Nanobody design against a DUF86 domain-containing protein

The surface covered by the binder was almost entirely helical, formed by one stretch near the target's N-terminus and another at its C-terminus. The target was a DUF86 domain-containing protein from Bacteroidia, and the binder was a nanobody, numbered here sequentially along its chain. All structures and binding outcomes were computed predictions, not assay results.

Target sequence: MFDTELALDTLSQIKDTLSMIMARTSHIHKVDDFYMNESGMILLDSVCMKLVAVGEAIKNLDKITNKELLLKYPAVNWKDIKGMRDIIVHHYFDIDASVILYSLQKEVPDLYSTICVMLRDLSR

Starting binder: EVKLVESGGGLVQPGGSLRLSCAASGSISRLIFIGWYRQTPGKQRDLVADILPNGIADYGDSVKGRFTISRDNTKNTVYLQMNSLKPEDTAVYYCYGVKSRRTDYWGQGTQVTVSS

A model of the two together, with the target as the first chain:
Amino acid sequence: MFDTELALDTLSQIKDTLSMIMARTSHIHKVDDFYMNESGMILLDSVCMKLVAVGEAIKNLDKITNKELLLKYPAVNWKDIKGMRDIIVHHYFDIDASVILYSLQKEVPDLYSTICVMLRDLSR
Amino acid sequence: EVKLVESGGGLVQPGGSLRLSCAASGSISRLIFIGWYRQTPGKQRDLVADILPNGIADYGDSVKGRFTISRDNTKNTVYLQMNSLKPEDTAVYYCYGVKSRRTDYWGQGTQVTVSS
Repeated sequence: MFDTELALDTLSQIKDTLSMIMARTSHIHKVDDFYMNESGMILLDSVCMKLVAVGEAIKNLDKITNKELLLKYPAVNWKDIKGMRDIIVHHYFDIDASVILYSLQKEVPDLYSTICVMLRDLSR
Repeated sequence: EVKLVESGGGLVQPGGSLRLSCAASGSISRLIFIGWYRQTPGKQRDLVADILPNGIADYGDSVKGRFTISRDNTKNTVYLQMNSLKPEDTAVYYCYGVKSRRTDYWGQGTQVTVSS
């Protein structure tokens, strides 16, 4: 009952963005890794912007799918994922890098896996 | 863009094993999924197994527990280990990969025959 092609395009963009985040942060294991030099601090800003984009895309996916698709994948806390954009935007000047690190270590891999499963399920 | 070539088919007795390979001419890491379908004469193609970029696999009910799919991204190859083969596993096995809803790839197929 929803535009499957638009949903697949949105899912693909989310997957690509998450893959890029994981590749670029593979050397980040602790908060201090962001702050060792200028390139680490630029990376933190980039990750924040990408997480905002992912959160927006998830909100849009929910809208595109009439709030029906995400419910089928309850292993992800979709409220937390959608709320990540709001946290970053409202606290940008005092962003707690430990929150970002937690997202990178715990939320991003699980979200990526779920997006891949969604893509497969909708592409069969 | 991506060409899929199967190998490893053949004749085997019931209870035997075969390992199928699907070699890709391009990177399989960019595919949404890749795997195997099979077709017996007069029937539609049935899912045997598929595997996601991160290694999550799915199997058709009739092969679960007997077949194992795996992937080697460095060789751009997907494997299907088929154990405890039965006559009903006789079919042409096709490698199948999906890049997007509009772009998918099929191999030419390899015959597997399980017969005494």

At the start, the binder's CDR1 and CDR2 lay along the C-terminal stretch, where Asp50 and Asp58 formed salt bridges, while CDR3 reached the N-terminal one. Each round altered the baseline, the best binder so far, and was judged against it.

1. When alanine was introduced in place of Phe33 in CDR1, predicted binding weakened. The ring had rested against target Arg120, Ser123 and Arg124, and the variant could not be placed reliably. A methyl group probably left too little contact in this setting.

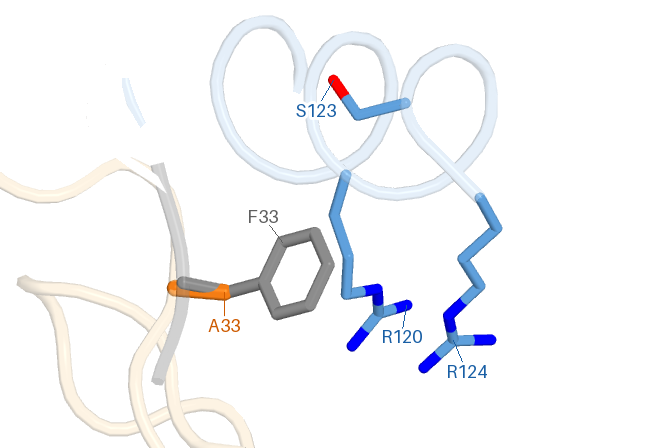
Alanine (orange) in place of Phe33 (gray), with target Arg120, Ser123 and Arg124 (blue). These views use one predicted model apiece and draw its polar contacts as dashes; a bond that most other predictions lack is treated as absent in the text.

2. Threonine in place of Asn54 in CDR2 made the binder superior in predicted binding, and it became the baseline. A hydrogen bond to target Ser113 gave way to packing against Tyr112, perhaps helped by threonine's methyl group. Binder Ile32 also gained contact with target Arg120, and binder Arg101 with target Glu5.

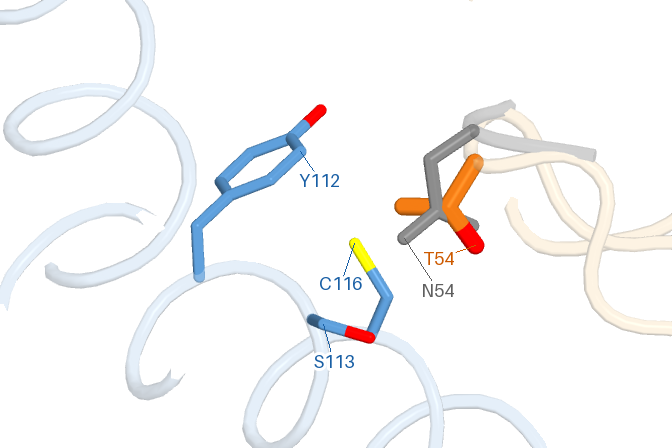
Threonine in place of Asn54, with target Tyr112, Ser113 and Cys116.

3. The binder was altered by isoleucine in place of Leu52 in CDR2, and its modelled grip stayed about the same. Both isomers covered target Cys116, Val117 and Arg120, so moving the branch seemed to matter little. Leucine stayed.

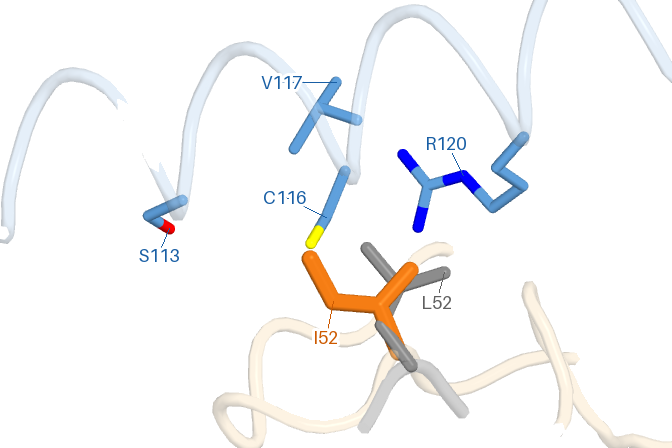
Isoleucine in place of Leu52, with target Cys116, Val117 and Arg120.

4. For tyrosine in place of Phe33 and aspartate in place of Thr54, the takeaway was that predicted binding deteriorated sharply. No dependable pose emerged. The added hydroxyl may have fitted poorly by target Arg120 and Arg124, or the carboxylate by Tyr112, but the two effects could not be separated.

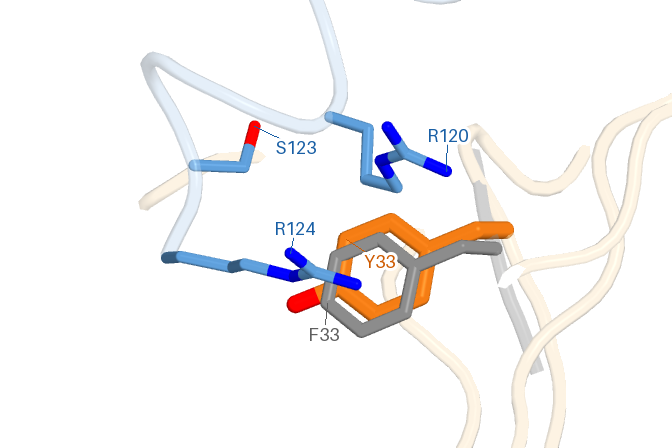
Tyrosine in place of Phe33, with target Arg120, Ser123 and Arg124.

5. With glutamine in place of Phe33, serine in place of Ile56, arginine in place of Asp58 and tyrosine in place of Arg101, predicted binding weakened greatly. The pose was uncertain. Asp58 had paired with target Arg124, and Arg101 with target Glu5, so losing those charges was one plausible cause.

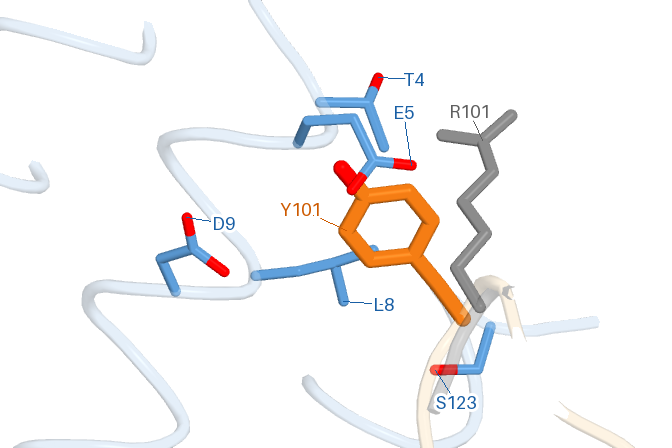
Tyrosine in place of Arg101, laid onto the earlier pose, with target Thr4, Glu5 and Leu8.

6. When threonine was put in place of Leu52 and aspartate in place of Ile56, predicted binding improved greatly, giving a new baseline. Thr52 kept leucine's contacts with target Cys116, Val117 and Arg120. Ile56 had only grazed the target, whereas Asp56 lay against Val117 and made a backbone hydrogen bond to Arg120. Binder Pro53 also reached target Cys116. The smaller side chains may have let CDR2 settle closer, though neither was tested alone.

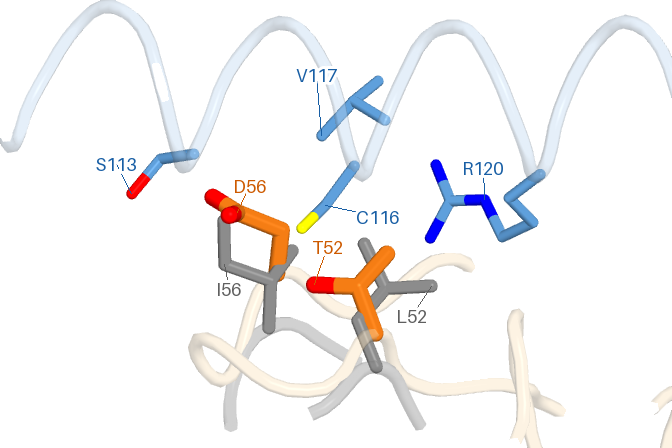
Threonine in place of Leu52 and aspartate in place of Ile56, with target Cys116, Val117 and Arg120.

7. Tyrosine in place of Asp50 and leucine in place of Arg101 left the binder far inferior in computed binding. No reliable pose was found. Asp50, in CDR2, had formed salt bridges with target Arg120 and Arg124, which tyrosine could not reproduce, while Arg101 had lain against target Leu8.

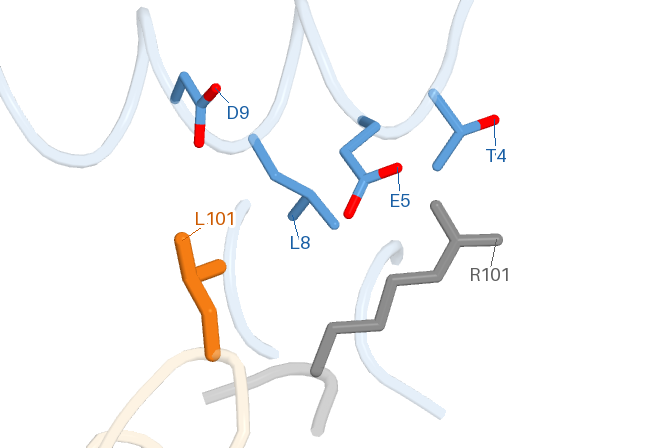
Leucine in place of Arg101, laid onto the earlier pose, with target Glu5, Leu8 and Asp9.

8. The binder received aspartate in place of Phe33, and its predicted grip loosened greatly. The variant had no trustworthy pose. Although target Arg120 and Arg124 were close, an extra negative charge apparently could not replace the ring's packing against them.

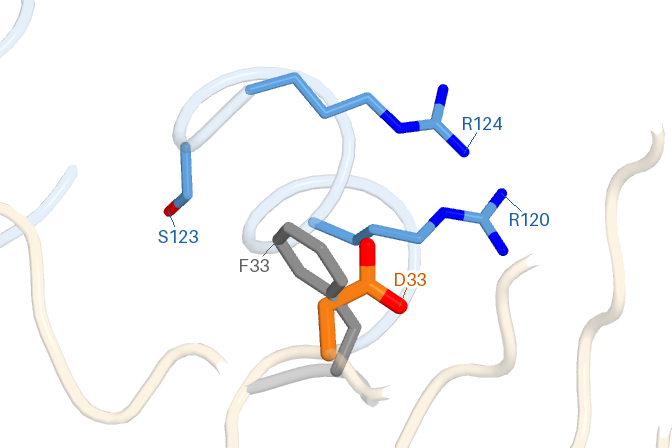
Aspartate in place of Phe33, laid onto the earlier pose, with target Arg120, Ser123 and Arg124.

9. For serine in place of Arg30, leucine in place of Thr52, asparagine in place of Thr54 and valine in place of Asp56, the prediction was much poorer binding. Position 30 had no lasting contact either way, and Leu52 kept the same partners. Asn54 hydrogen-bonded to target Ser113 but left Tyr112, Val56 only brushed the target, and binder Pro53 lost target Cys116. The closer seating of CDR2 seemed to have been undone.

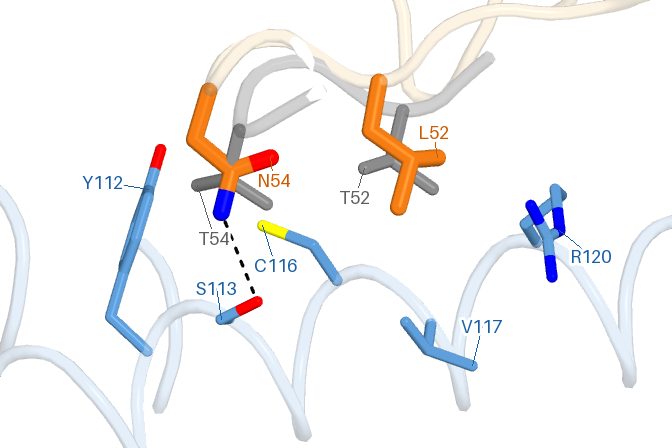
Leucine in place of Thr52 and asparagine in place of Thr54, with target Tyr112, Ser113, Cys116 and Arg120.

10. With leucine in place of both Phe33 and Thr52, predicted binding fell steeply. The variant could not be positioned with confidence. Both sites had touched target Arg120, so reshaping them together may have spoiled the fit around it.

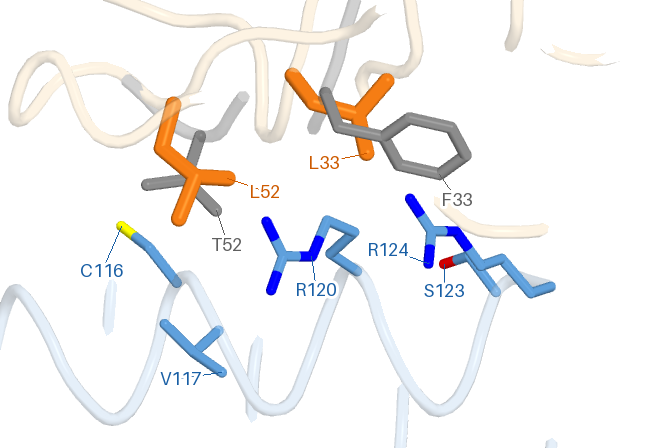
Leucine in place of Phe33 and Thr52, with target Cys116, Val117, Arg120 and Arg124.

11. When tryptophan was introduced in place of Asp50, predicted binding weakened greatly. No convincing pose remained. This lone substitution put a bulky neutral ring where a small carboxylate had bridged target Arg120 and Arg124, so lost charge, crowding or both were likely responsible.

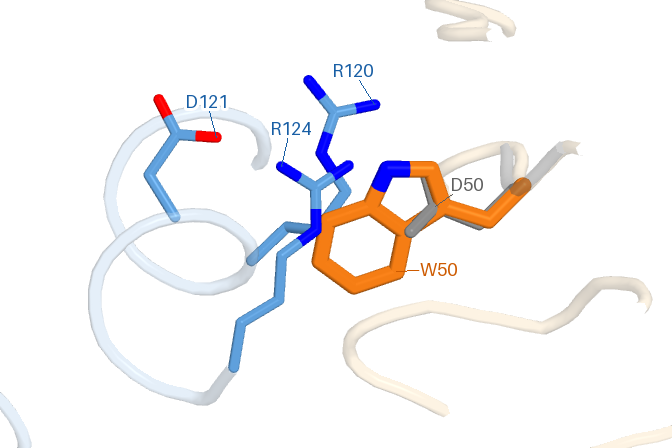
Tryptophan in place of Asp50, laid onto the earlier pose, with target Arg120, Asp121 and Arg124.

12. Lysine in place of Ile32 and tyrosine in place of Asp50 made the binder far inferior in predicted binding. Again the pose was unresolved. Ile32 had nestled against target Leu119, Arg120 and Ser123, an unpromising spot for a positive charge, but removing Asp50 might have been enough alone.

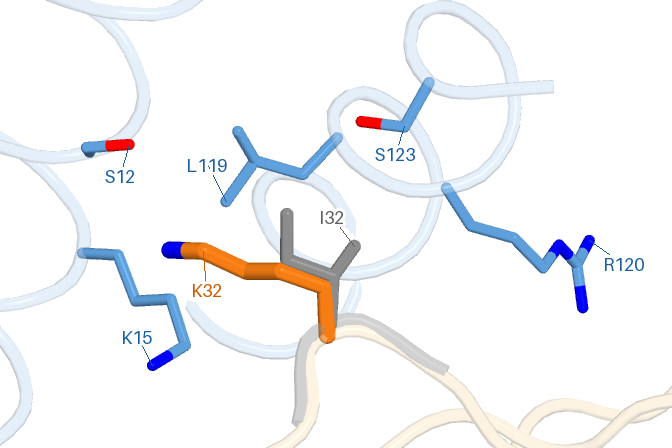
Lysine in place of Ile32, laid onto the earlier pose, with target Leu119, Arg120 and Ser123.

13. The binder was altered by alanine in place of Phe33 and lysine in place of Asp104, and its modelled grip tightened. This became the baseline. Ala33 retained only target Arg120, but Lys104 in CDR3 hydrogen-bonded to the backbone of target Ser123, where aspartate had made no steady contact. Binder Asp50 and Arg101 gained packing against target Arg120 and Ser123 respectively, although binder Pro53 lost target Cys116 and binder Asp58 neared the like-charged target Asp121. Alanine had weakened predicted binding in round 1, so its effect seemed to depend on Lys104, the revised CDR2 or both.

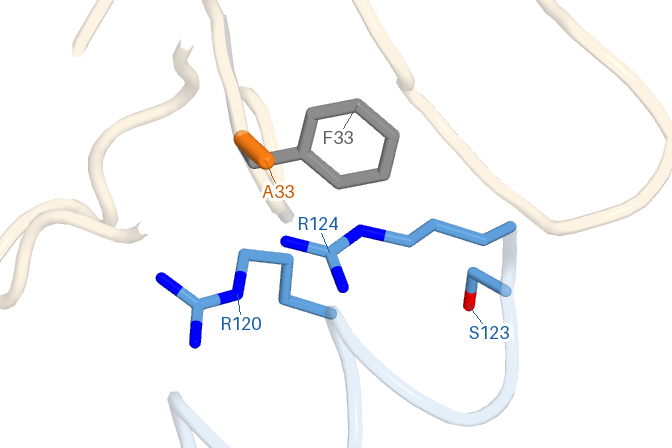
Alanine in place of Phe33, with target Arg120, Ser123 and Arg124.

14. For valine in place of Asp56, lysine in place of Tyr96, and proline in place of both Lys99 and Arg101, the takeaway was improved predicted binding. All four were carried forward. Val56 kept aspartate's contacts, so the backbone hydrogen bond needed no acidic side chain. Lys96 skimmed target Ser123 and Arg124, and Pro99 had no steady partner. Pro101 kept target Leu8 but gave up Thr4, Ser123 and the Glu5 salt bridge. Elsewhere, binder Leu47 met target Arg124, Pro53 regained target Cys116 and Thr54 hydrogen-bonded to target Ser113, while Ile32 lost target Arg120. The prolines may have stiffened CDR3, but no substitution could be credited alone.

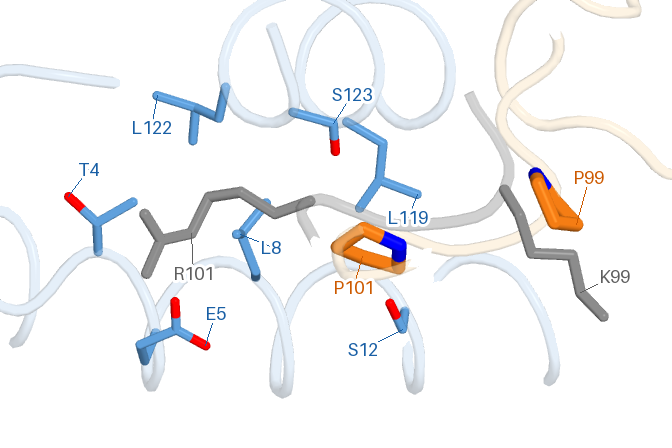
Proline in place of Arg101 and Lys99, with target Thr4, Glu5, Leu8 and Ser123.

15. With leucine in place of Val56, predicted binding weakened. Packing against target Val117 and the backbone hydrogen bond to Arg120 both persisted, so the contacts did not explain the loss.

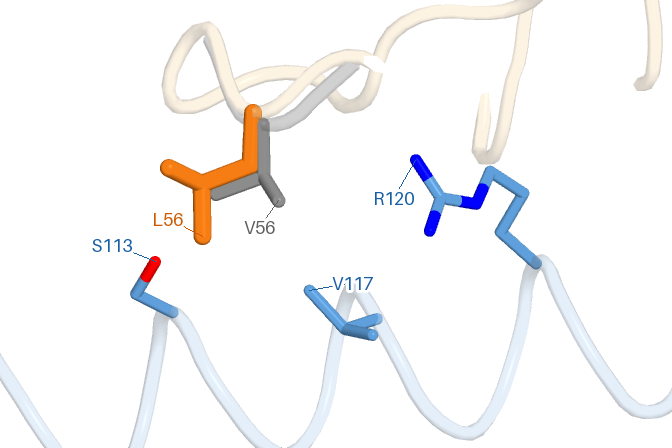
Leucine in place of Val56, with target Ser113, Val117 and Arg120.

16. When threonine was put in place of Ala57 and alanine in place of Pro101, computed binding declined. Position 57 still only grazed target Arg120 and position 101 still met target Leu8, but framework residue Leu47 lost target Arg124. A more flexible CDR3 may also have contributed.

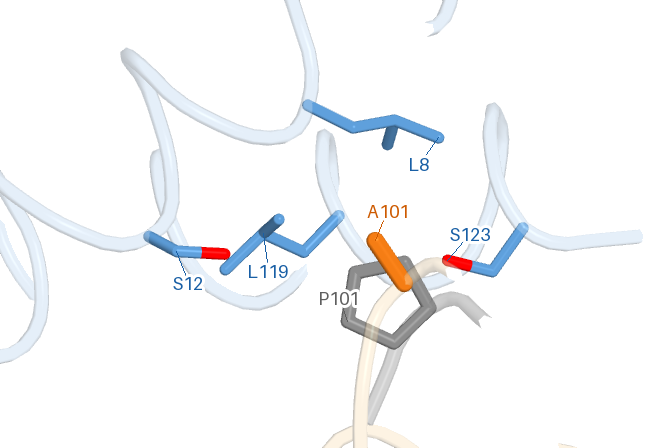
Alanine in place of Pro101, with target Leu8, Leu119 and Ser123.

17. Tryptophan in place of Thr52 left the binder far inferior in predicted binding. No credible pose was obtained. Threonine had fitted against target Cys116, Val117 and Arg120, where an indole ring was probably too large.

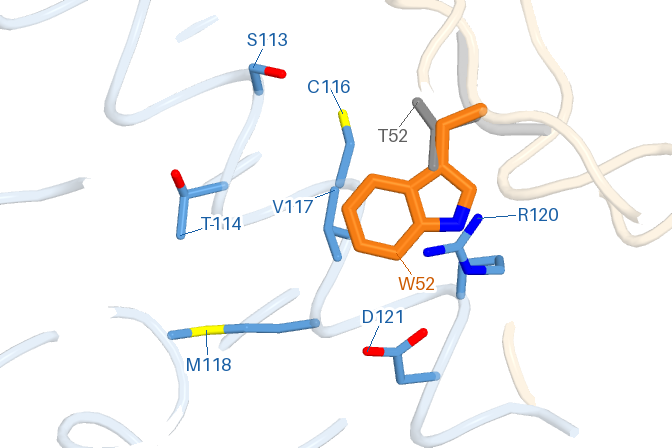
Tryptophan in place of Thr52, laid onto the earlier pose, with target Cys116, Val117 and Arg120.

18. The binder received aspartate in place of Thr52 and glutamine in place of Pro101, and its predicted grip loosened greatly. Asp52 traded packing against target Val117 for a hydrogen bond to its backbone, and Gln101 added one to target Asp9. These bonds, and new packing by binder Ile32 and Thr54, perhaps could not repay the cost of burying a carboxylate or losing the proline.

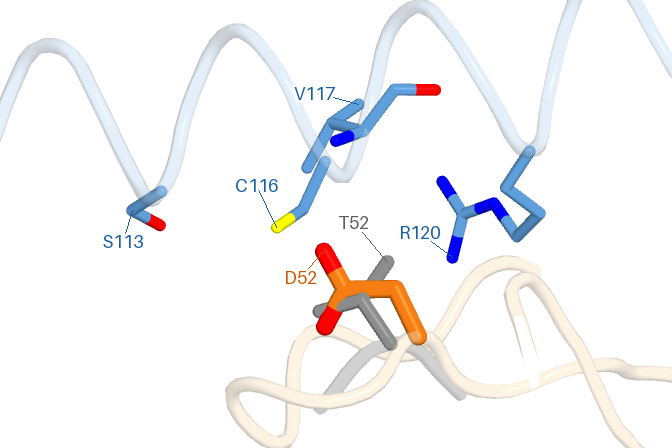
Aspartate in place of Thr52, with target Cys116, Val117 and Arg120.

19. For glutamate in place of Asp50 and aspartate in place of Thr52, the prediction was much weaker binding. The longer Glu50 kept the salt bridge to target Arg124 but not the one to Arg120, and Asp52 no longer packed against target Cys116 or Val117. Binder Leu47 and Asp58 lost their packing against target Arg124, although Ile32 and Thr54 again gained contacts. Charge alone seemed insufficient without the matching shape.

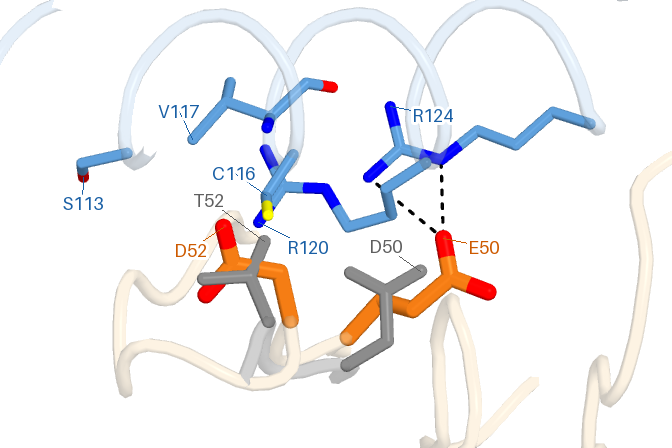
Glutamate in place of Asp50 and aspartate in place of Thr52, with target Cys116, Val117, Arg120 and Arg124.

The best design came from round 14. It had a confidently modelled interface and was predicted to bind far better than the starting binder.

Final binder: EVKLVESGGGLVQPGGSLRLSCAASGSISRLIAIGWYRQTPGKQRDLVADITPTGVADYGDSVKGRFTISRDNTKNTVYLQMNSLKPEDTAVYYCKGVPSPRTKYWGQGTQVTVSS

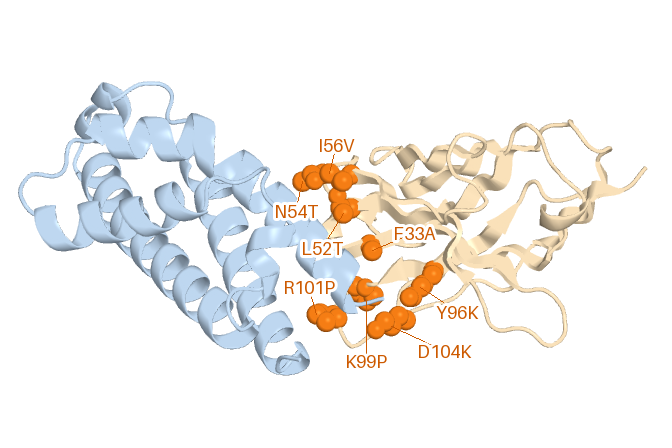
The final complex, with the target pale blue, the binder pale orange and side chains differing from the start as orange spheres.

The predictions favored an interface centered on target Arg120 and Arg124, with binder Asp50 bridging both and Asp58 pairing with Arg124. Along the adjoining helix they favored compact, mostly uncharged binder residues: Thr52 against target Cys116 and Val117, Thr54 against Tyr112 and Ser113, and Val56 against Val117. Nonpolar Ile32 and Pro101 covered target Leu119 and Leu8, while positive Arg102 paired with target Glu5 and Asp9, and Lys104 reached the backbone of target Ser123. Position 33 depended on context, with phenylalanine preferred at first and alanine accepted later alongside Lys104. The predictions argued against large rings at binder positions 50 and 52, aspartate at 33 and leucine at 56 and, from combined substitutions only, against aspartate at 52 or a longer acid at 50.